User: The target is a cold shock CspA family protein from Arthrobacter: MNSARAKAMVCFWKAEEGWGELILPDGKKCFAHFSVIEQSGGYRSLKAGDLVDVEWTAASQDEYAFVAVSIQPL

The starting antibody Fv, numbered sequentially along its heavy (HC) and light (LC) chains, is: VH: EVTLKESGPALVKPTQTLTLTCTFSGFSLSTDGVAVGWIRQPPGKALEWLANILFDDSKYYNPSLKNRLTISKDTSKNQVVLTMTNMDPVDTATYYCARALVEKGLVWGQGTMVTVSS VL: DIQMTQSPSSLSASVGDRVTITCLASEDVIRYLAWYQQKPGKAPKLLIYAADELGSGVPSRFSGSGSGTDYTLTISSLQPEDFATYYCQQYYFDSSTFGGGTKVEIK

Predicted starting complex, target first:
Amino acid sequence: MNSARAKAMVCFWKAEEGWGELILPDGKKCFAHFSVIEQSGGYRSLKAGDLVDVEWTAASQDEYAFVAVSIQPL
Amino acid sequence: EVTLKESGPALVKPTQTLTLTCTFSGFSLSTDGVAVGWIRQPPGKALEWLANILFDDSKYYNPSLKNRLTISKDTSKNQVVLTMTNMDPVDTATYYCARALVEKGLVWGQGTMVTVSS
Amino acid sequence: DIQMTQSPSSLSASVGDRVTITCLASEDVIRYLAWYQQKPGKAPKLLIYAADELGSGVPSRFSGSGSGTDYTLTISSLQPEDFATYYCQQYYFDSSTFGGGTKVEIK
Repeated sequence: MNSARAKAMVCFWKAEEGWGELILPDGKKCFAHFSVIEQSGGYRSLKAGDLVDVEWTAASQDEYAFVAVSIQPL
Repeated sequence: EVTLKESGPALVKPTQTLTLTCTFSGFSLSTDGVAVGWIRQPPGKALEWLANILFDDSKYYNPSLKNRLTISKDTSKNQVVLTMTNMDPVDTATYYCARALVEKGLVWGQGTMVTVSS
Repeated sequence: DIQMTQSPSSLSASVGDRVTITCLASEDVIRYLAWYQQKPGKAPKLLIYAADELGSGVPSRFSGSGSGTDYTLTISSLQPEDFATYYCQQYYFDSSTFGGGTKVEIK
């Protein structure tokens, strides 16, 4: 399994469905599921404009070619 | 083709409220990840960001002006409205609206000049 | 609040010169940085986004570089149509700031 880390911005977040899109500065679009958010306590959610530290990998998820495997809110 | 056009009064008196409308085409503000913002530029001076409104109705304001600014949208009309209260001659500027995407920077409207004087 | 310090504030150059303009952010902007060109009486036009990605239809003589807090716009060979004012912008949804601008004038 090959993964990379980068800082990214949340492009949009579907709170009712628990997923969203992250975008790296180079334009890579990355699928993000709430279950990979590393956050103690409370509801795991993000919102458009949030900055995160993301570990991502090349993987297929719907129309996405990149998937988050760990997200640390900043 | 993405286009944006600002409309509103060219002249406002001090203390009045300015209302500007941005009418756009070629995109929808209901599309995930889309925002529309406002930027102003006093004559001969630098650009100053004022506010953004996002597809999800999140609103963000320049902190130095937040008590004077209100931004709203009507997605069905492809419009964004900026209201700025208590206008002063120092607020004389060209006001621009722009589409913002995090992956592509801004696409600008043509701008509208607003003069604040007695 | 992120301050963007742009330098120089103005410069004079000749057609064919290599021009560099710098933008310093008060904190890491994570390459969410754009460059715009503005001619008198006109709206700004996007040149560079994501620090080094060329905007649509922008000539290849324009390039961007940098990371962290330090960013540079380069015009490799100045053309008559490049005399304008240039602005950097850090662009987040929840806040945005522009540099003070650099006016590029004919020598």

Expert: Every structure and binding outcome here is a prediction, with no experimental measurement behind it.

User: What does LC D94K do?

Expert: This mutant is predicted to bind better and becomes the parent sequence. In CDR-L3, Asp94 has no steady target contact, whereas lysine lies against the target's Gly49 and Asp50 and forms a salt bridge with Asp50. Pairing opposite charges probably outweighs the contacts lost elsewhere, including HC Tyr60's hydrogen bond to target Lys47.

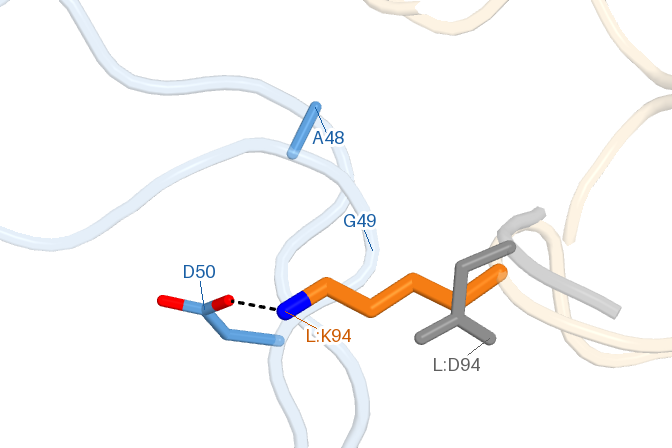
LC D94K is shown with target Ala48, Gly49 and Asp50, the old side chain in gray, the new in orange and the target in blue. Throughout, dashed lines are the polar contacts of just the one model drawn; the text follows the consensus of the predictions, so the two can differ.

User: What about LC Y32L with LC E53K?

Expert: Predicted affinity is higher, and both replacements carry forward. In CDR-L1, Tyr32 hydrogen-bonds to the backbone of target Met9 and Ile23; leucine gives up those bonds but rests against both hydrophobic residues. Lys53 in CDR-L2 only grazes target Asp26, where glutamate has no steady contact. HC Glu103 also gains a salt bridge to target Lys29. Neither replacement can be credited alone.

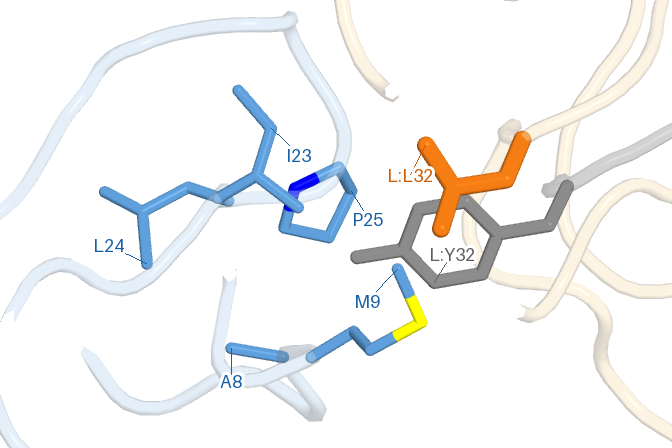
LC Y32L is shown with target Met9, Ile23 and Pro25.

User: And HC E103D with LC Y91L?

Expert: The predicted gain is large, so both join the parent sequence. In CDR-H3, the shorter Asp103 keeps the salt bridge to target Lys29 and adds contact with Ile23, while HC Val102 loses target Cys11 and Ile23. Position 91 in CDR-L3 has no steady target contact before or after. These modest shifts do not explain the size of the gain.

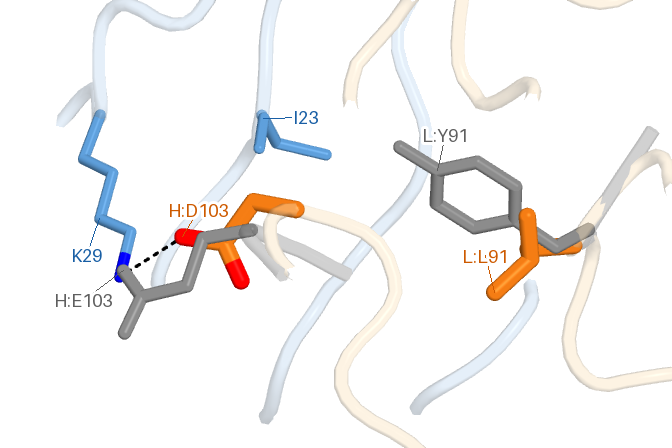
HC E103D and LC Y91L are shown with target Ile23 and Lys29.

User: How do HC L54T and HC D103E fare?

Expert: The modelled interaction gets much weaker, and the parent sequence stays. Leu54 in CDR-H2 sits against target Ala48, a contact the smaller, more polar threonine lacks. HC Glu103 retains target Ile23 and Lys29, but CDR-L1 loses some packing. Either replacement could contribute.

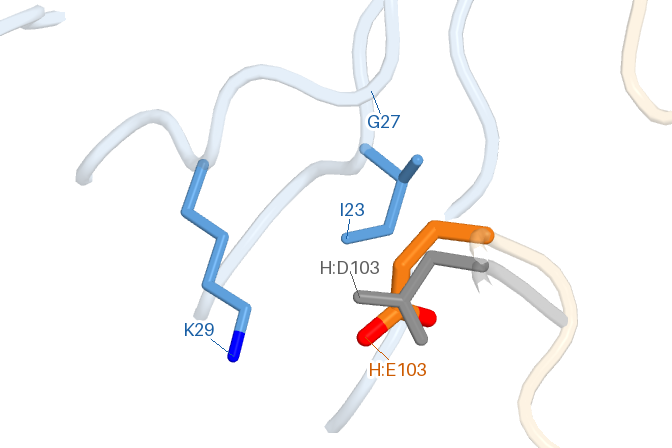
HC D103E is shown with target Ile23, Gly27 and Lys29.

User: What happens with HC D103P and LC I30A?

Expert: Predicted affinity is about unchanged, and neither is kept. Proline gives up the salt bridge to target Lys29 while touching Ile23 and Gly27. In CDR-L1, Ile30 spans target Lys7, Ala8 and Pro25, but alanine reaches only Lys7. The proline's packing, or a new salt bridge from LC Glu27 to target Lys7, may offset the losses.

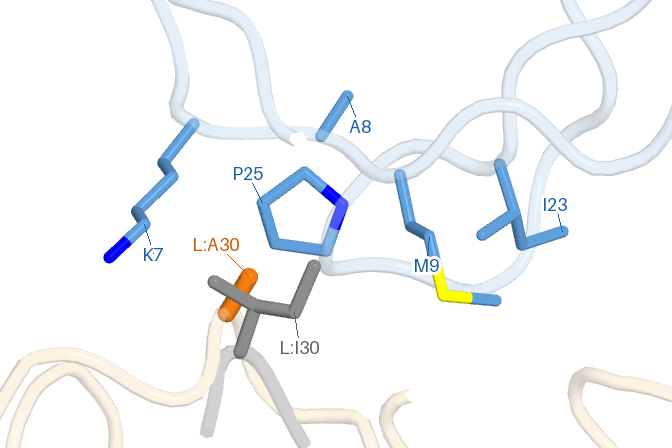
LC I30A is shown with target Lys7, Ala8 and Pro25.

User: What does HC Y60V do?

Expert: It is predicted to bind much worse than the parent sequence. Tyr60 in CDR-H2 hydrogen-bonds to the backbone of target Ala48. Valine, short and without a hydroxyl, makes no steady contact, which likely accounts for the drop. LC Leu32 also loses target Ile23.

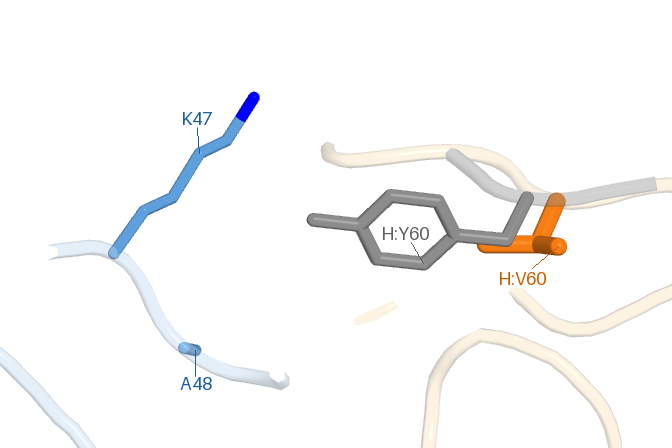
HC Y60V is shown with target Lys47 and Ala48.

User: And LC I30E with LC Y92R?

Expert: This pair brings a large predicted loss. In the parent sequence, LC Ile30 covers target Lys7, Ala8 and Pro25, and Tyr92 in CDR-L3 lies against target Met9 and Leu51. Charges may suit these largely nonpolar contacts poorly, but the mutant cannot be placed reliably on the target, so its contacts are unknown.

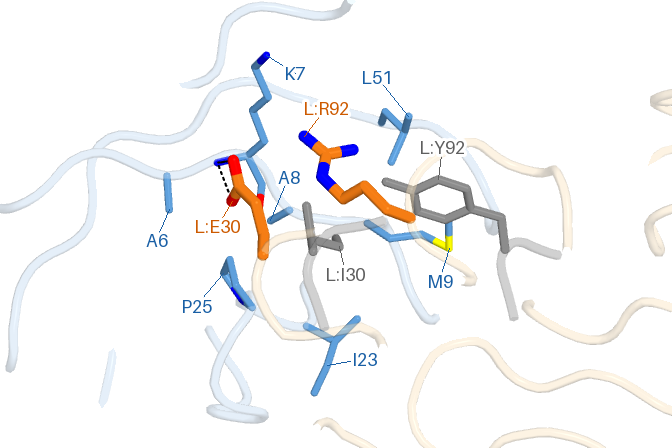
LC I30E and LC Y92R are shown with target Lys7, Met9, Pro25 and Leu51.

User: What about LC K94I?

Expert: Predicted affinity is much lower. Isoleucine cannot form lysine's salt bridge with target Asp50 and only brushes Gly49. Elsewhere, LC Arg31 loses its hydrogen bond to the backbone of target Pro25. Together with LC D94K, this suggests that the positive charge matters here.

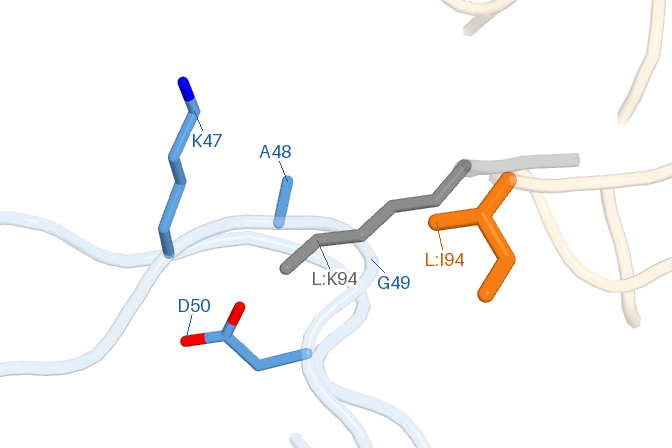
LC K94I is shown with target Gly49 and Asp50.

User: How does LC I30V fare?

Expert: The modelled interaction gets far weaker. Valine, one carbon smaller, keeps target Lys7 and Pro25 but misses Ala8, and LC Leu32 loses target Ile23. Size alone cannot explain this, since the still smaller alanine is tolerated alongside HC D103P.

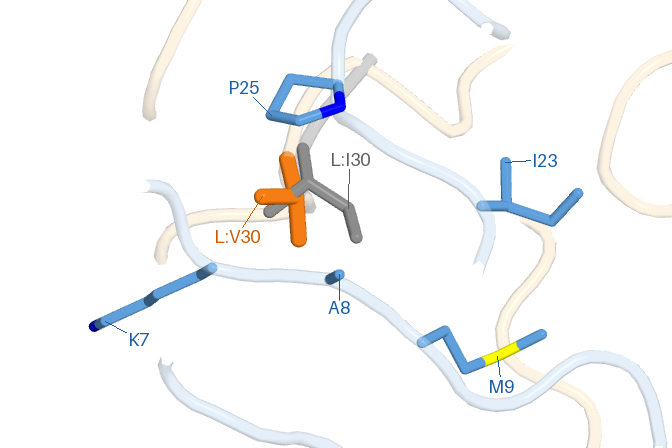
LC I30V is shown with target Lys7, Ala8, Ile23 and Pro25.

User: What happens with LC I30A and LC R31K?

Expert: This mutant is predicted to bind much worse. Alanine again touches only target Lys7. Beside it in CDR-L1, lysine stays against target Pro25 but lacks arginine's hydrogen bond to that backbone, and LC Leu32 loses target Met9. The salt bridge from LC Glu27 to target Lys7 reappears, but apparently cannot compensate here.

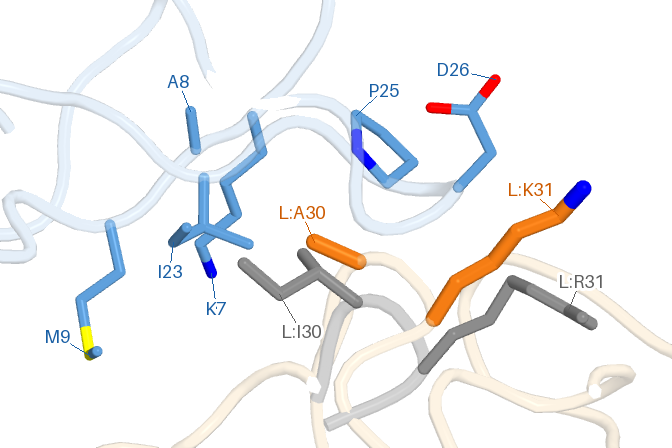
LC I30A and LC R31K are shown with target Lys7, Met9 and Pro25.

User: And HC L54W with LC I30Y?

Expert: There is a large predicted loss. Bulky rings replace the leucine against target Ala48 and the isoleucine against target Lys7, Ala8 and Pro25. Crowding is plausible, but without a dependable model of this complex it remains a guess.

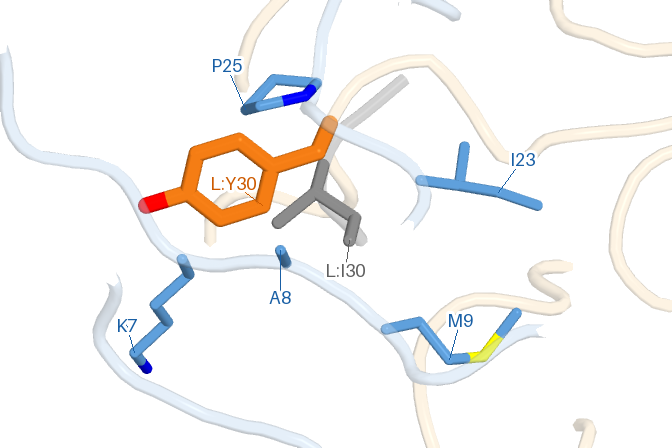
LC I30Y is shown with target Lys7, Ala8 and Pro25.

User: What about HC A35G with LC R31K?

Expert: Predicted affinity is lower than for the parent sequence. Position 35 in CDR-H1 has no steady target contact with either residue. LC Lys31 again touches target Pro25 without the backbone hydrogen bond. Arginine's longer reach may matter, though glycine could also loosen the HC.

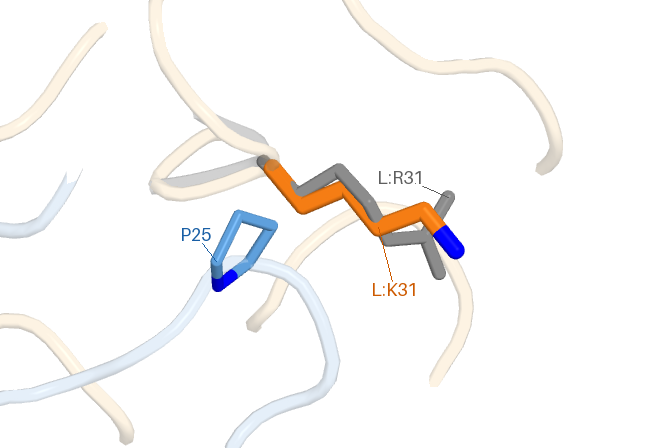
LC R31K is shown with target Pro25.

User: How do HC D32G and LC Y92N fare?

Expert: They make the modelled interaction much weaker. Asp32 in CDR-H1 rests on target Phe12 and forms a salt bridge with Lys14; glycine loses the bridge and scarcely reaches the ring. LC Asn92 keeps target Met9 but loses tyrosine's contact with Leu51. Both lost charge pairing and reduced hydrophobic cover could contribute.

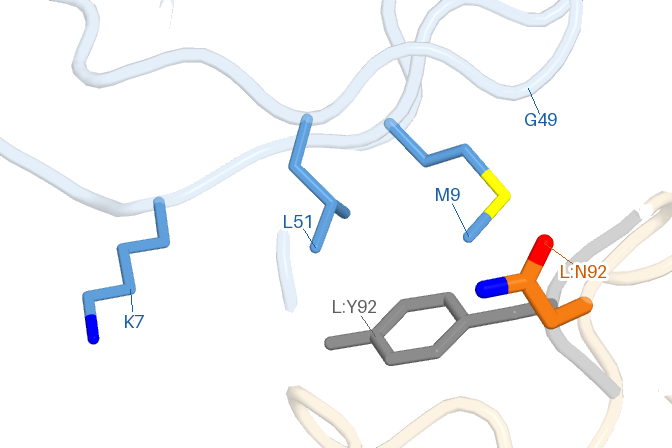
LC Y92N is shown with target Met9 and Leu51.

User: What do LC L32F and LC K94D do?

Expert: The mutant is predicted to bind far worse. Phenylalanine touches target Met9 and Ile23 as leucine does, though LC Ile30 loses target Pro25. LC Asp94 gives up target Gly49 and the salt bridge to Asp50. That charge reversal probably contributes, given the result for LC D94K alone; phenylalanine's own effect is unresolved.

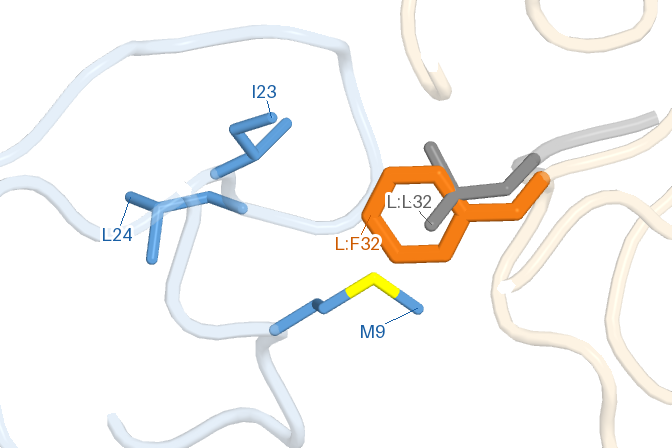
LC L32F is shown with target Met9, Ile23 and Leu24.

User: And HC F55V with HC Y60F?

Expert: The result is a predicted loss. Phe55 in CDR-H2 nestles against target Phe12 and Ala48, while valine holds neither. HC Phe60 lacks the hydroxyl for bonding to the backbone of target Ala48 and only skims that residue. Either missing interaction could be responsible.

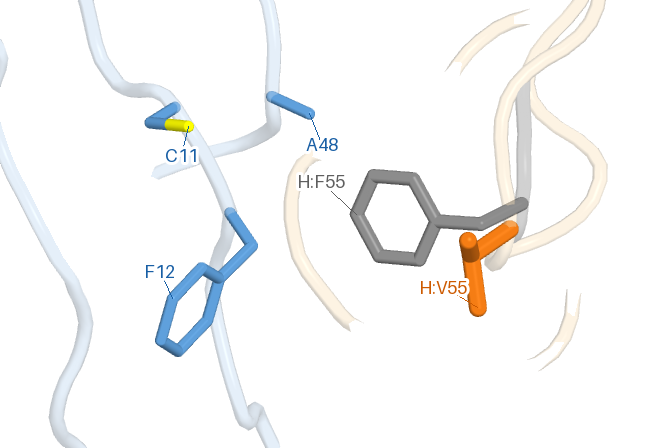
HC F55V is shown with target Cys11, Phe12 and Ala48.

User: Which sequence ranks highest, and what does this target want from a binder?

Expert: The best carries HC E103D with LC Y32L, E53K, Y91L and D94K. It has a confidently modelled interface and is predicted to bind far better than the start.

Its sequence is: VH: EVTLKESGPALVKPTQTLTLTCTFSGFSLSTDGVAVGWIRQPPGKALEWLANILFDDSKYYNPSLKNRLTISKDTSKNQVVLTMTNMDPVDTATYYCARALVDKGLVWGQGTMVTVSS VL: DIQMTQSPSSLSASVGDRVTITCLASEDVIRLLAWYQQKPGKAPKLLIYAADKLGSGVPSRFSGSGSGTDYTLTISSLQPEDFATYYCQQLYFKSSTFGGGTKVEIK

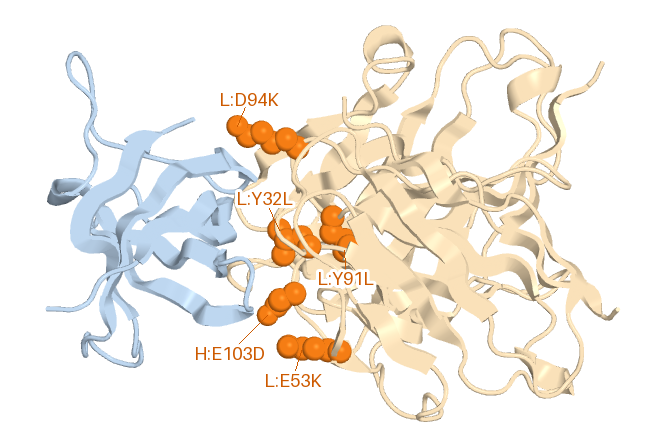
The whole complex shows the target in pale blue and the binder in pale orange, with side chains that differ from the start as orange spheres.

The predictions favor hydrophobic packing supported by matched charges. Single replacements give the clearest evidence: lysine at LC 94 facing target Asp50, tyrosine at HC 60 reaching the backbone of target Ala48, and isoleucine over valine at LC 30.

Paired replacements suggest the rest less firmly. They favor LC Leu32 and aromatic LC Tyr92 across target Met9, Ile23 and Leu51, nonpolar HC Leu54 and Phe55 around target Ala48, and LC Arg31 bonding to the backbone of target Pro25. Acidic HC Asp32 and Asp103 pair with target Lys14 and Lys29, although one mutant gives up the latter bridge at no net predicted cost.

The predictions disfavor an acidic or nonpolar residue at LC 94 and trimming the CDR-H2 side chains. More tentatively, they argue against charges at LC 30 and 92, and bulky rings at LC 30 and HC 54.